The target is an acyl carrier protein from an unclassified Chryseobacterium.

Target sequence: MTKQEFLAELKENLEIESEFNFDTKLQELEEWDSMTAMVLIGYVSENFDTVLTSDDIESFNTVNDIIEKIGLDKFS

Starting nanobody, numbered sequentially along the chain: QVQLVESGGGLVQAGGSLRLSCAASGRTLSGFTRAWFRQAPGKEREFVAAVNARGKTKYADSVKGRFTISRDNAKNTVFLQMNSLKPEDTAVYYCAAFLFSSGIVLRFFEQYWGQGTQVTVSS

Folding the sequences together gives this model.
């Protein structure tokens, strides 16, 4: 999938109603909590075969950080 | 030393029911989000259900209306009631507990996982 498709899928799966783009500061979202982190871990495992650790979750400031952890080569 | 132990798995006929339990020891998890994941043969681990410390629940679309997550904080235990089971529900079911603390001074994410319990649904 493309990065734009990933952004749209992420907004939908995490149920984010706020403005959401690649540079959105995740920690400023009320939706960014343990529930959304758990869903993200499952989604990335299922769709990208990538394991997100606790250190990874703690490091994410924007959606671009998530994309970098997954790997640019996993996106079309 | 936090440990999560699943129980209640087994073999059941399609249309049947099972109730999974996940008891935690070593720490009280009342402030944690408690969750169930599953992994079927040849597939990656997928989200099933979660309940946060305030009682808000979330379910995967594939299980909505059939599965119910609940928690008993006094017993440090989370449950998954699985009704109307289908062969595609066959998987190892893992319980998990998550705490995301994000603040000015400290930001951390804790996660704990059980060893899993097998659920097999025969047609």
């Amino acid at each position: 999938m493309t990065k734009q498709e990933f952004l749209a899928e992420l907004k939908e799966n995490l149920e984010i109603e706020s403005e959401f783009n690649f540079d959105t500061k995740l920690q400023e979202l009320e939706e960014w909590d343990s529930m959304t982190a758990m869903v993200l871990i499952g989604y990335v495992s299922e769709n990208f075969d990538t394991v997100l650790t606790s250190d990874d979750i703690e490091s994410f400031n924007t959606v671009n950080d998530i994309i970098e952890k997954i790997g640019l080569d996993k996106f079309s | 030393q936090v440990q999560l132990v699943e129980s209640g798995g087994g073999l059941v006929q399609a249309g049947g029911s099972l109730r999974l339990s996940c008891a935690a020891s070593g720490r009280t998890l009342s402030g944690f989000t408690r969750a169930w994941f599953r992994q079927a043969p040849g597939k990656e681990r997928e989200f099933v259900a979660a309940v946060n410390a305030r009682g808000k629940t979330k379910y995967a679309d594939s299980v909505k209306g059939r599965f119910t997550i609940s928690r008993d904080n006094a017993k440090n235990t989370v449950f998954l009631q699985m009704n109307s089971l289908k062969p595609e529900d066959t998987a190892v079911y893992y319980c998990a507990a998550f705490l995301f603390s994000s603040g000015i001074v400290l930001r951390f994410f804790e996660q704990y996982w059980g060893q899993g319990t097998q659920v097999t649904v025969s047609s």

Nothing here rests on a binding measurement; every structure and every effect is a prediction.

## Candidate 1: F109I

Problem: What does F109I, an aliphatic side chain in place of a ring in the binder's CDR3, do to the starting design?

Solution: It is expected to reduce affinity. Neither version settles into a reliable pose, so contacts cannot explain the difference. The starting design remains the reference, the best design so far.

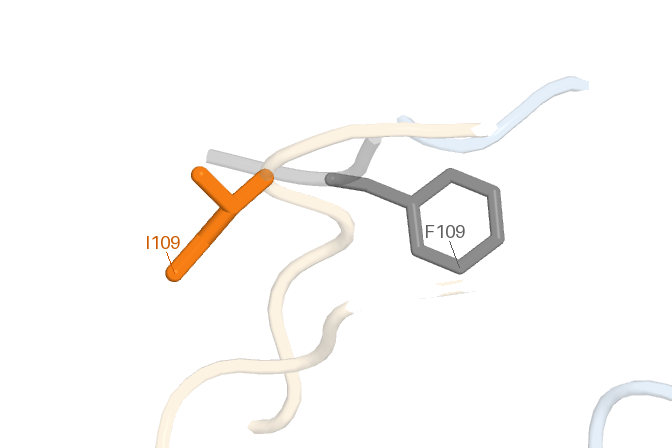
F109I, with the old binder overlaid on the new pose and no target residue near enough to draw; close-ups show old side chains in gray, new ones in orange and target residues in blue. Throughout, dashed lines are the polar contacts of just the one model drawn; the description keeps to bonds found in a majority of the models.

## Candidate 2: F109Y

Problem: What if F109Y keeps the ring and adds a hydroxyl?

Solution: Computed binding goes down. The placement is again too uncertain to interpret, and the binder keeps F109.

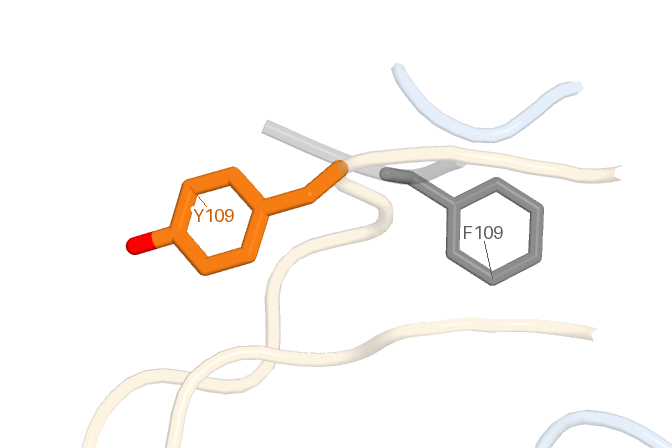
F109Y, with the old binder overlaid on the new pose and no target residue within drawing range.

## Candidate 3: T33N/F108Y

Problem: How does the binder fare with T33N/F108Y, which puts an amide in CDR1 and a hydroxyl on a CDR3 ring?

Solution: The pair is a predicted loss and is dropped. No dependable pose emerges, and the two effects cannot be separated.

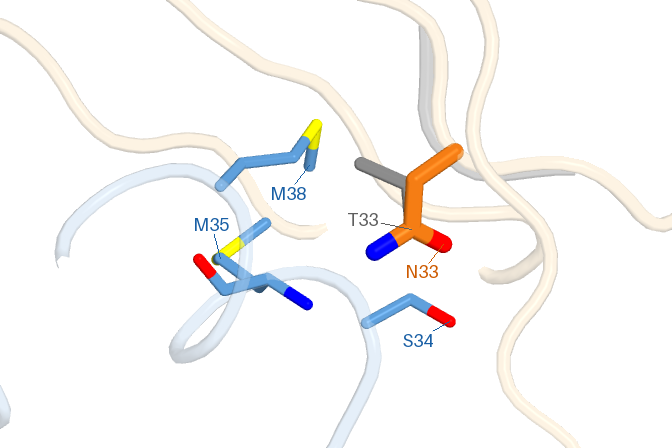
T33N beside target S34, M35 and M38.

## Candidate 4: K58N

Problem: What happens when K58N replaces a positive CDR2 side chain with a short, neutral one?

Solution: This is a poorer predicted binder, so K58 stays. Losing a positive charge could matter against such an acidic target, but there is no trustworthy pose to check.

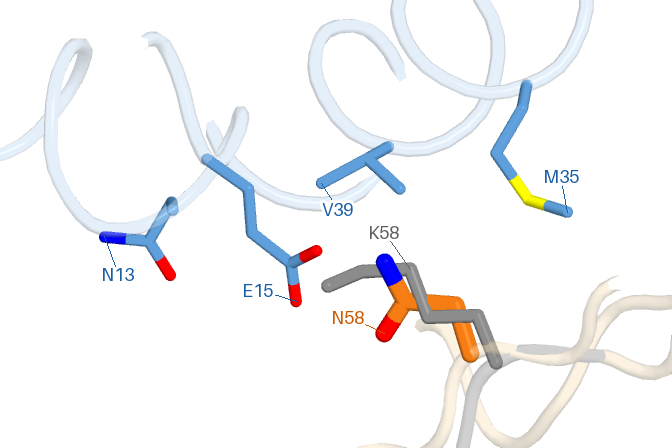
K58N with target N13, E15, M35 and V39.

## Candidate 5: F108L

Problem: How does F108L, a smaller hydrophobic residue in CDR3, compare with the reference?

Solution: It is predicted to be harmful and is set aside. The binding mode is still unresolved, leaving the cause open.

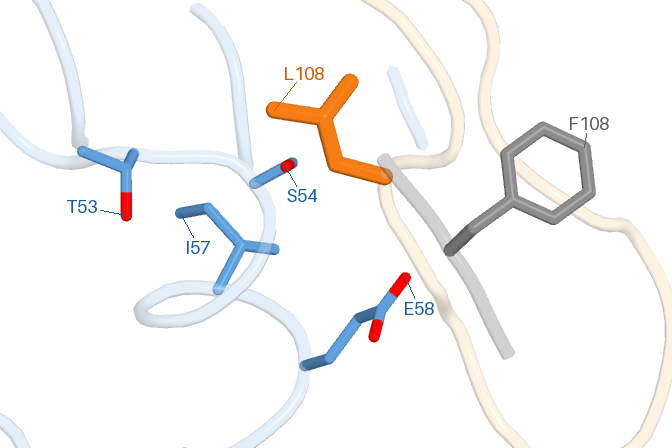
F108L near target T53, S54, I57 and E58, with the old binder overlaid on the new pose.

## Candidate 6: R107H

Problem: What comes of R107H, which puts a short, mostly neutral ring in place of a CDR3 arginine?

Solution: Predicted affinity falls, and R107 is kept. Reach and charge both diminish, but neither model is reliable enough to say which matters.

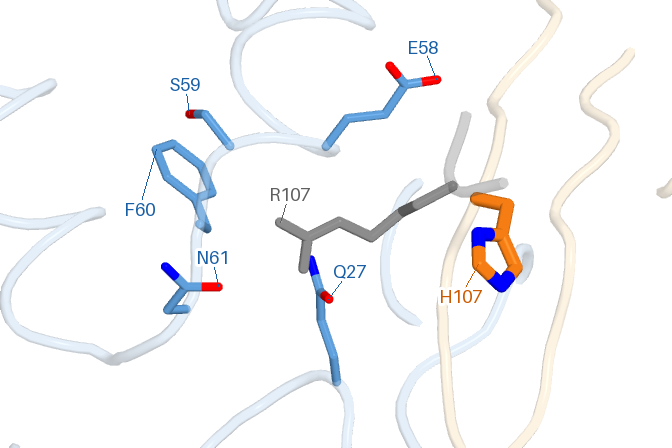
R107H with target Q27 and E58 through N61.

## Candidate 7: N52Q

Problem: What is the effect of N52Q, which lengthens a CDR2 amide by one methylene?

Solution: It is expected to enhance affinity, and this candidate becomes the reference. A credible pose now appears, in which Q52 hydrogen-bonds to target D33 and rests against target M35. The extra length plausibly brings the amide within reach of the aspartate while offering some nonpolar surface to the methionine.

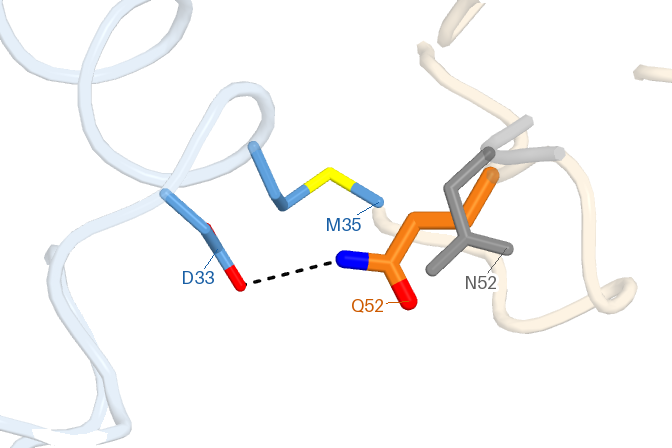
N52Q next to target D33 and M35.

## Candidate 8: K58R

Problem: With Q52 in place, what does the charge-preserving CDR2 substitution K58R do?

Solution: Computed binding goes down, so the reference stands. K58 forms a salt bridge with target E15, hydrogen-bonds to the backbone of target N13 and lies along target M35 and V39. With arginine, the pose becomes uncertain. Since asparagine also fared worse, the site may want both lysine's charge and its slim shape.

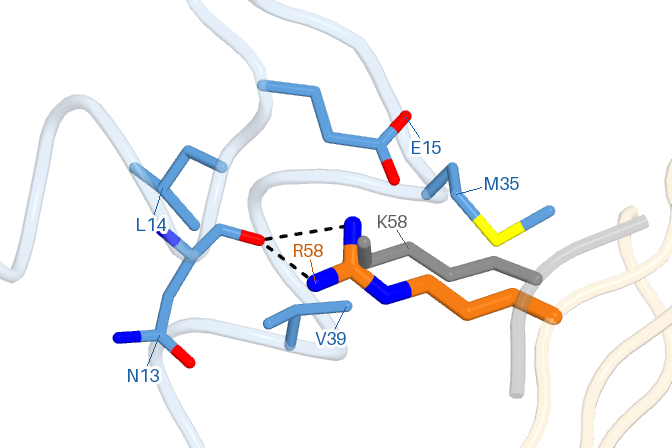
K58R among target N13, L14, E15, M35 and V39.

## Candidate 9: R107K

Problem: How does the opposite exchange, R107K, play out in CDR3?

Solution: It brings a large predicted loss and is rejected. R107 leans on target Q27 and hydrogen-bonds to target N61 and the backbone of target E58, whereas the lysine variant has no reliable pose. Arginine's broad guanidinium group can donate hydrogen bonds in several directions, an arrangement that neither lysine nor histidine seems able to reproduce here.

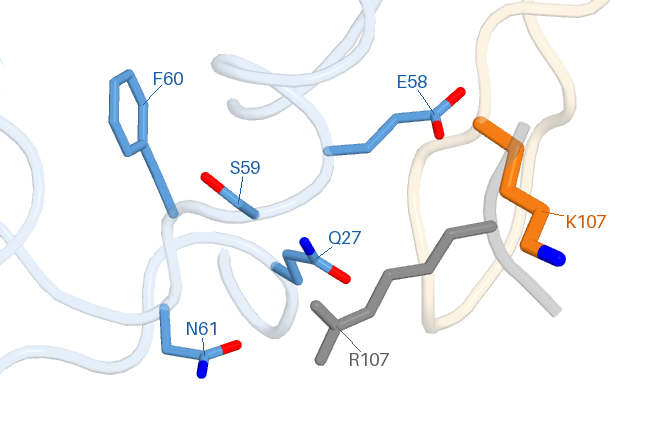
R107K with target Q27 and E58 through N61.

## Candidate 10: F100G/S102D

Problem: What follows when F100G/S102D removes a ring from CDR3 and adds a negative charge nearby?

Solution: The result is a poorer predicted binder, and neither substitution is kept. F100 covers target W32, D33, S34, A37 and I57, with a backbone hydrogen bond to S34; glycine only grazes S34. Binder S102 touches target Q27 and hydrogen-bonds to the W32 backbone, while D102 instead sits against target D33 and hydrogen-bonds to S34.

Other contacts shift too, with binder R107 leaving target Q27. Lost hydrophobic cover and an acid beside an acid are both plausible causes.

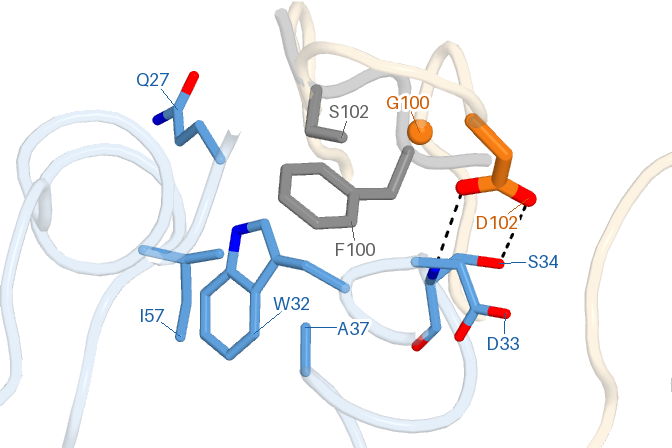
F100G/S102D with target Q27, W32, D33, S34, A37 and I57.

## Candidate 11: F100L/S101R

Problem: What about F100L/S101R, a leucine at that same CDR3 position with an arginine next door?

Solution: Computed binding goes up, and the pair enters the reference. L100 keeps the contacts with target W32, D33 and S34 but gives up A37, I57 and the backbone hydrogen bond. Binder F109 picks up target A37 and a backbone hydrogen bond to target S54, and binder T33 trades its contact with target M38 for a hydrogen bond to S34.

The smaller leucine may let its neighbors settle more closely. Position 101 has no lasting target contact before or after, though arginine's charge could suit the acidic target. Neither substitution can be credited alone.

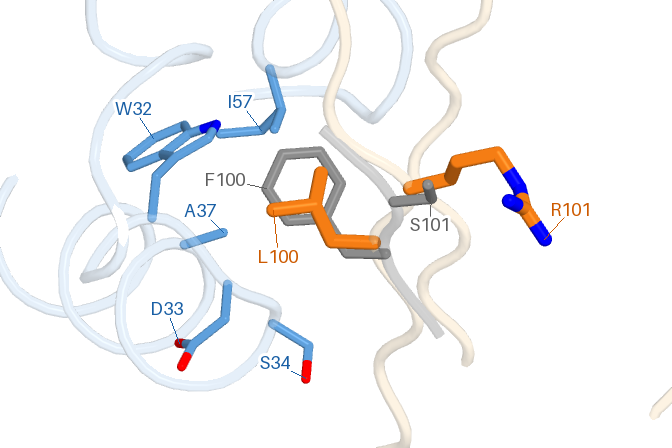
F100L/S101R with target W32, D33, S34, A37 and I57.

## Candidate 12: F98I/F109Y

Problem: How does the updated reference respond to F98I/F109Y, which alters two CDR3 phenylalanines?

Solution: The pair is expected to reduce affinity sharply and is discarded. F98 lies against target M38 and I41; I98 keeps M38 and adds a backbone hydrogen bond to target S34, but loses I41. F109 contacts target A37, I41, S54 and I57, with backbone hydrogen bonds to S54 and E58. Y109 touches S54, I57 and E58, without those bonds or the A37 and I41 contacts.

Both positions thus let go of target I41, suggesting that the original rings fit this hydrophobic patch better.

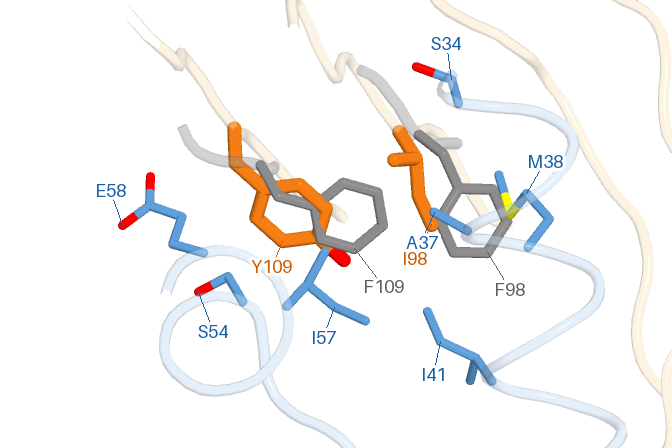
F98I/F109Y with target S34, A37, M38, I41, S54, I57 and E58.

## Candidate 13: S102R/E110K

Problem: What does S102R/E110K do by making CDR3 more positive?

Solution: This is a better predicted binder and takes over as the reference. In the preceding reference, S102 only brushes target Q27 and W32. R102 stretches along target Q27, L29 and W32 and hydrogen-bonds to the backbones of E30 and W32. Position 110 just skims target S54, as either glutamate or lysine.

The new contacts point toward R102, but the charge reversal at 110 could also help against an acidic protein, and neither is tested alone.

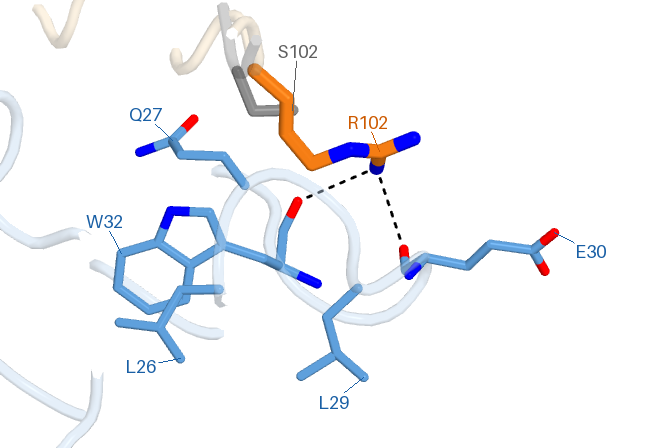
S102R with target L26, Q27, L29, E30 and W32.

## Candidate 14: F98M/F109E

Problem: What happens with F98M/F109E, a flexible hydrophobic chain and an acid in place of the CDR3 rings?

Solution: Computed binding drops steeply, leaving the reference unchanged. M98 touches target S34, A37 and M38 but misses the I41 that F98 reaches. E109 holds no stable target contact, giving up the phenylalanine's packing and backbone hydrogen bonds, and binder L100 loses target W32. A carboxylate is probably a poor match for the nonpolar surface of target A37, I41 and I57, though M98 may share the blame.

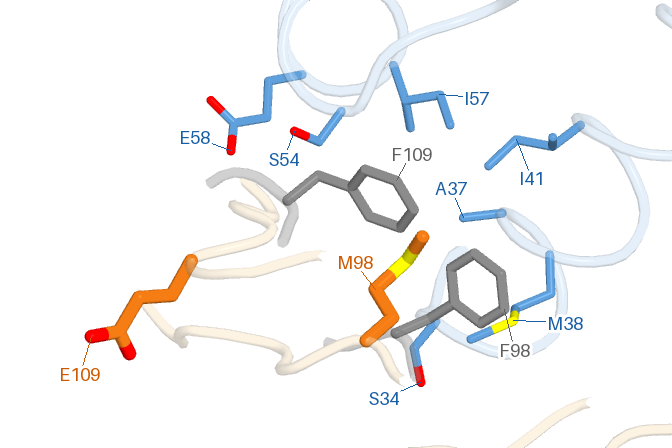
F98M/F109E with target S34, A37, M38, I41, S54, I57 and E58.

## Candidate 15: Q111E

Problem: How much does Q111E matter, turning a CDR3 amide into an acid of similar shape?

Solution: It is predicted to be very harmful, so Q111 stays. The glutamine hydrogen-bonds to the backbone of target L52, while glutamate bonds to the side chain and backbone of target S54. Binder K56 gains a salt bridge with target E15, but binder F98 loses target I41 and binder F109 loses its backbone bond to S54.

Glutamate lacks the amide's hydrogen-bond donor, so it may have to find a new partner and disturb the neighboring rings in doing so.

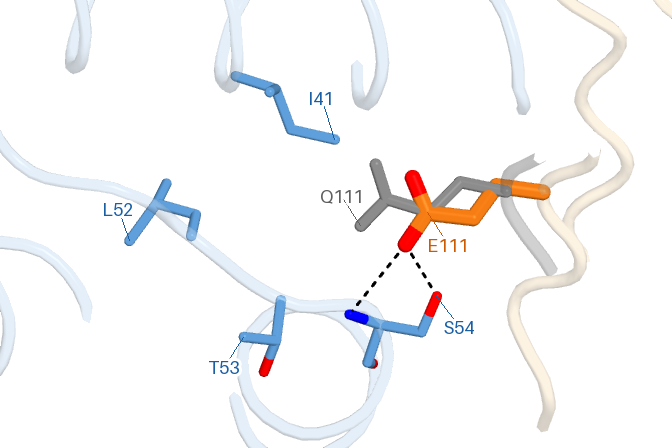
Q111E with target I41, L52, T53 and S54.

## Candidate 16: F98R/L100I

Problem: Where does F98R/L100I lead, with a charge at one CDR3 position and a leucine isomer at another?

Solution: It leads to a large predicted loss and is not kept. In the reference, F98 meets target M38 and I41, and L100 meets target W32, D33 and S34. The variant cannot be placed with confidence. A charge on the hydrophobic patch is a likely problem, but isoleucine's different branching could contribute.

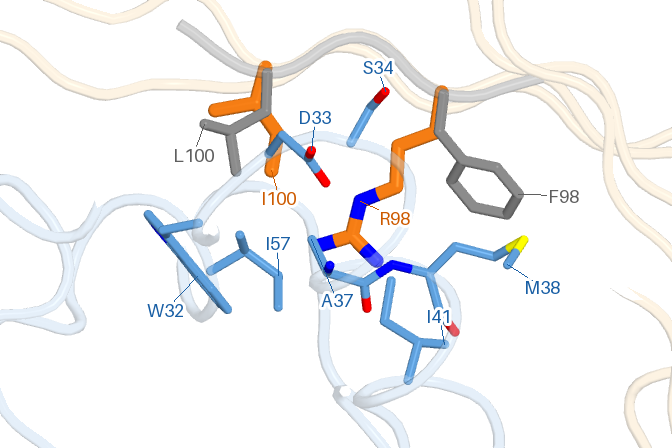
F98R/L100I overlaid on the earlier design's pose, with target W32, D33, S34, A37, M38, I41 and I57.

## Candidate 17: F98L

Problem: What does F98L do on its own, keeping this CDR3 position hydrophobic but smaller?

Solution: The candidate is a much poorer predicted binder, and F98 is retained. Leucine holds target M38 but loses I41. Binder R102 also loses its bond to the target E30 backbone, and added hydrogen bonds from binder Q52 and Q111 do not compensate. This single substitution suggests that hydrophobicity is not enough: the side chain apparently has to span both M38 and I41.

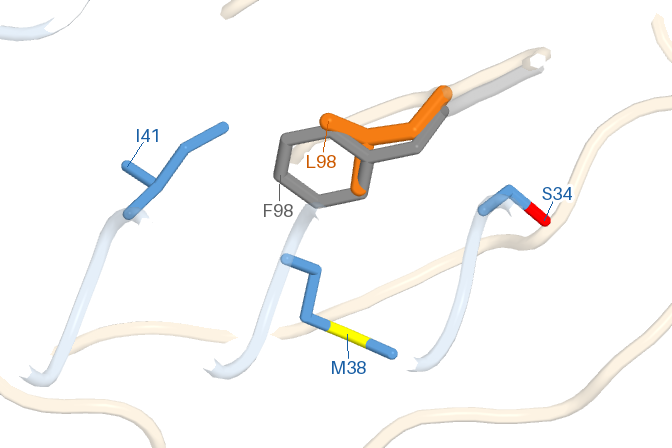
F98L with target S34, M38 and I41.

## Candidate 18: F98H

Problem: And F98H, which offers a smaller, polar ring at the same position?

Solution: It is expected to reduce affinity greatly, so the reference holds. Phenylalanine's contacts with target M38 and I41 give way to an unresolved pose. Together with the other substitutions at 98, this suggests a need for a ring that is both large and nonpolar.

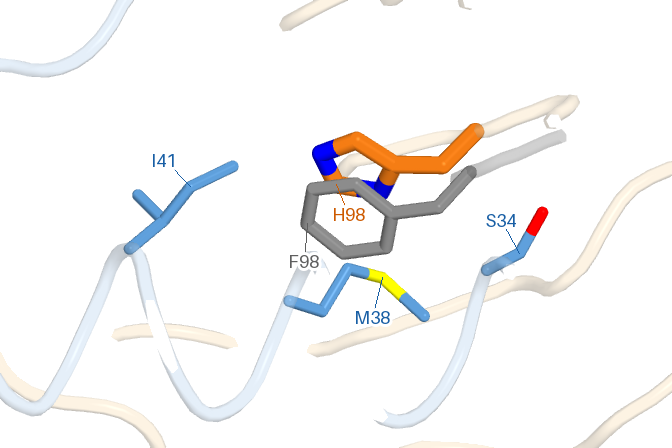
F98H with target S34, M38 and I41.

## Candidate 19: R34M

Problem: What is the effect of R34M, which removes a positive charge from the binder's CDR1?

Solution: Computed binding falls a long way, and R34 stays. Neither side chain makes a persistent target contact, so direct contacts do not explain this. Elsewhere, binder A50 loses target M35, and binder R102 loses target L29 and its E30 backbone bond while gaining one to the Q27 backbone. R34 may support the binding loops or add long-range attraction.

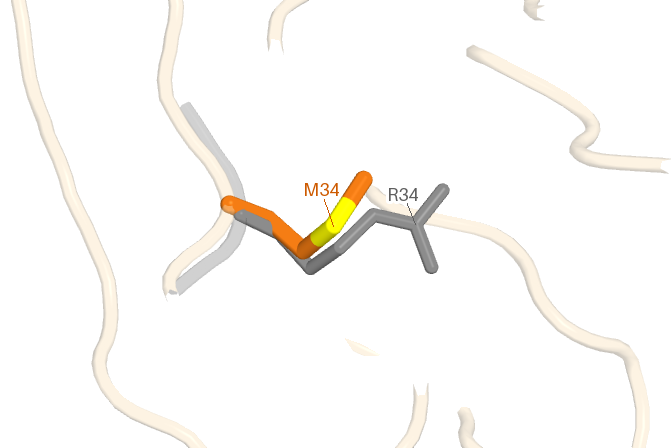
R34M, with no target residue near enough to draw.

## What the predictions favor

The best design is candidate 13, carrying N52Q/F100L/S101R/S102R/E110K. It is a far better predicted binder than the start, with a moderately confident interface.

Final sequence: QVQLVESGGGLVQAGGSLRLSCAASGRTLSGFTRAWFRQAPGKEREFVAAVQARGKTKYADSVKGRFTISRDNAKNTVFLQMNSLKPEDTAVYYCAAFLLRRGIVLRFFKQYWGQGTQVTVSS

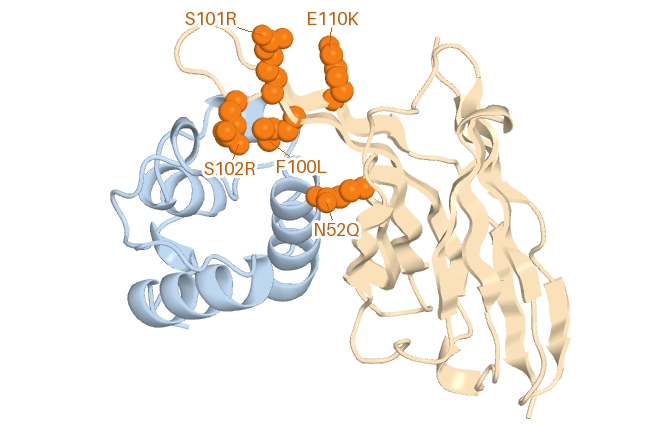
The final complex, with the target in pale blue, the binder in pale orange and side chains that differ from the start as orange spheres.

The predictions favor a hydrophobic center built on binder F98 and F109, which together cover target A37, M38, I41 and I57. Framework F37 and F47 add contacts with target M38. Beside this center, leucine at binder position 100 suits target W32, D33 and S34.

Around it, the models prefer particular polar side chains: binder K58 for target E15, R107 for target N61 and the E58 backbone, and Q111 for the target L52 backbone. Arginine at 102 fits the target's Q27 to W32 stretch. Glutamine at 52 rests on target M35, although its earlier hydrogen bond to D33 is absent from the final model.

The predictions argue against replacing the central phenylalanines, exchanging lysine and arginine at 58 or 107, and removing R34. They also disfavor new acids in CDR3: every candidate that adds one is a predicted loss, though only Q111E is tested alone. Both accepted pairs add positive charge, which fits an acidic target, but the placement and shape of each side chain appear to matter as well.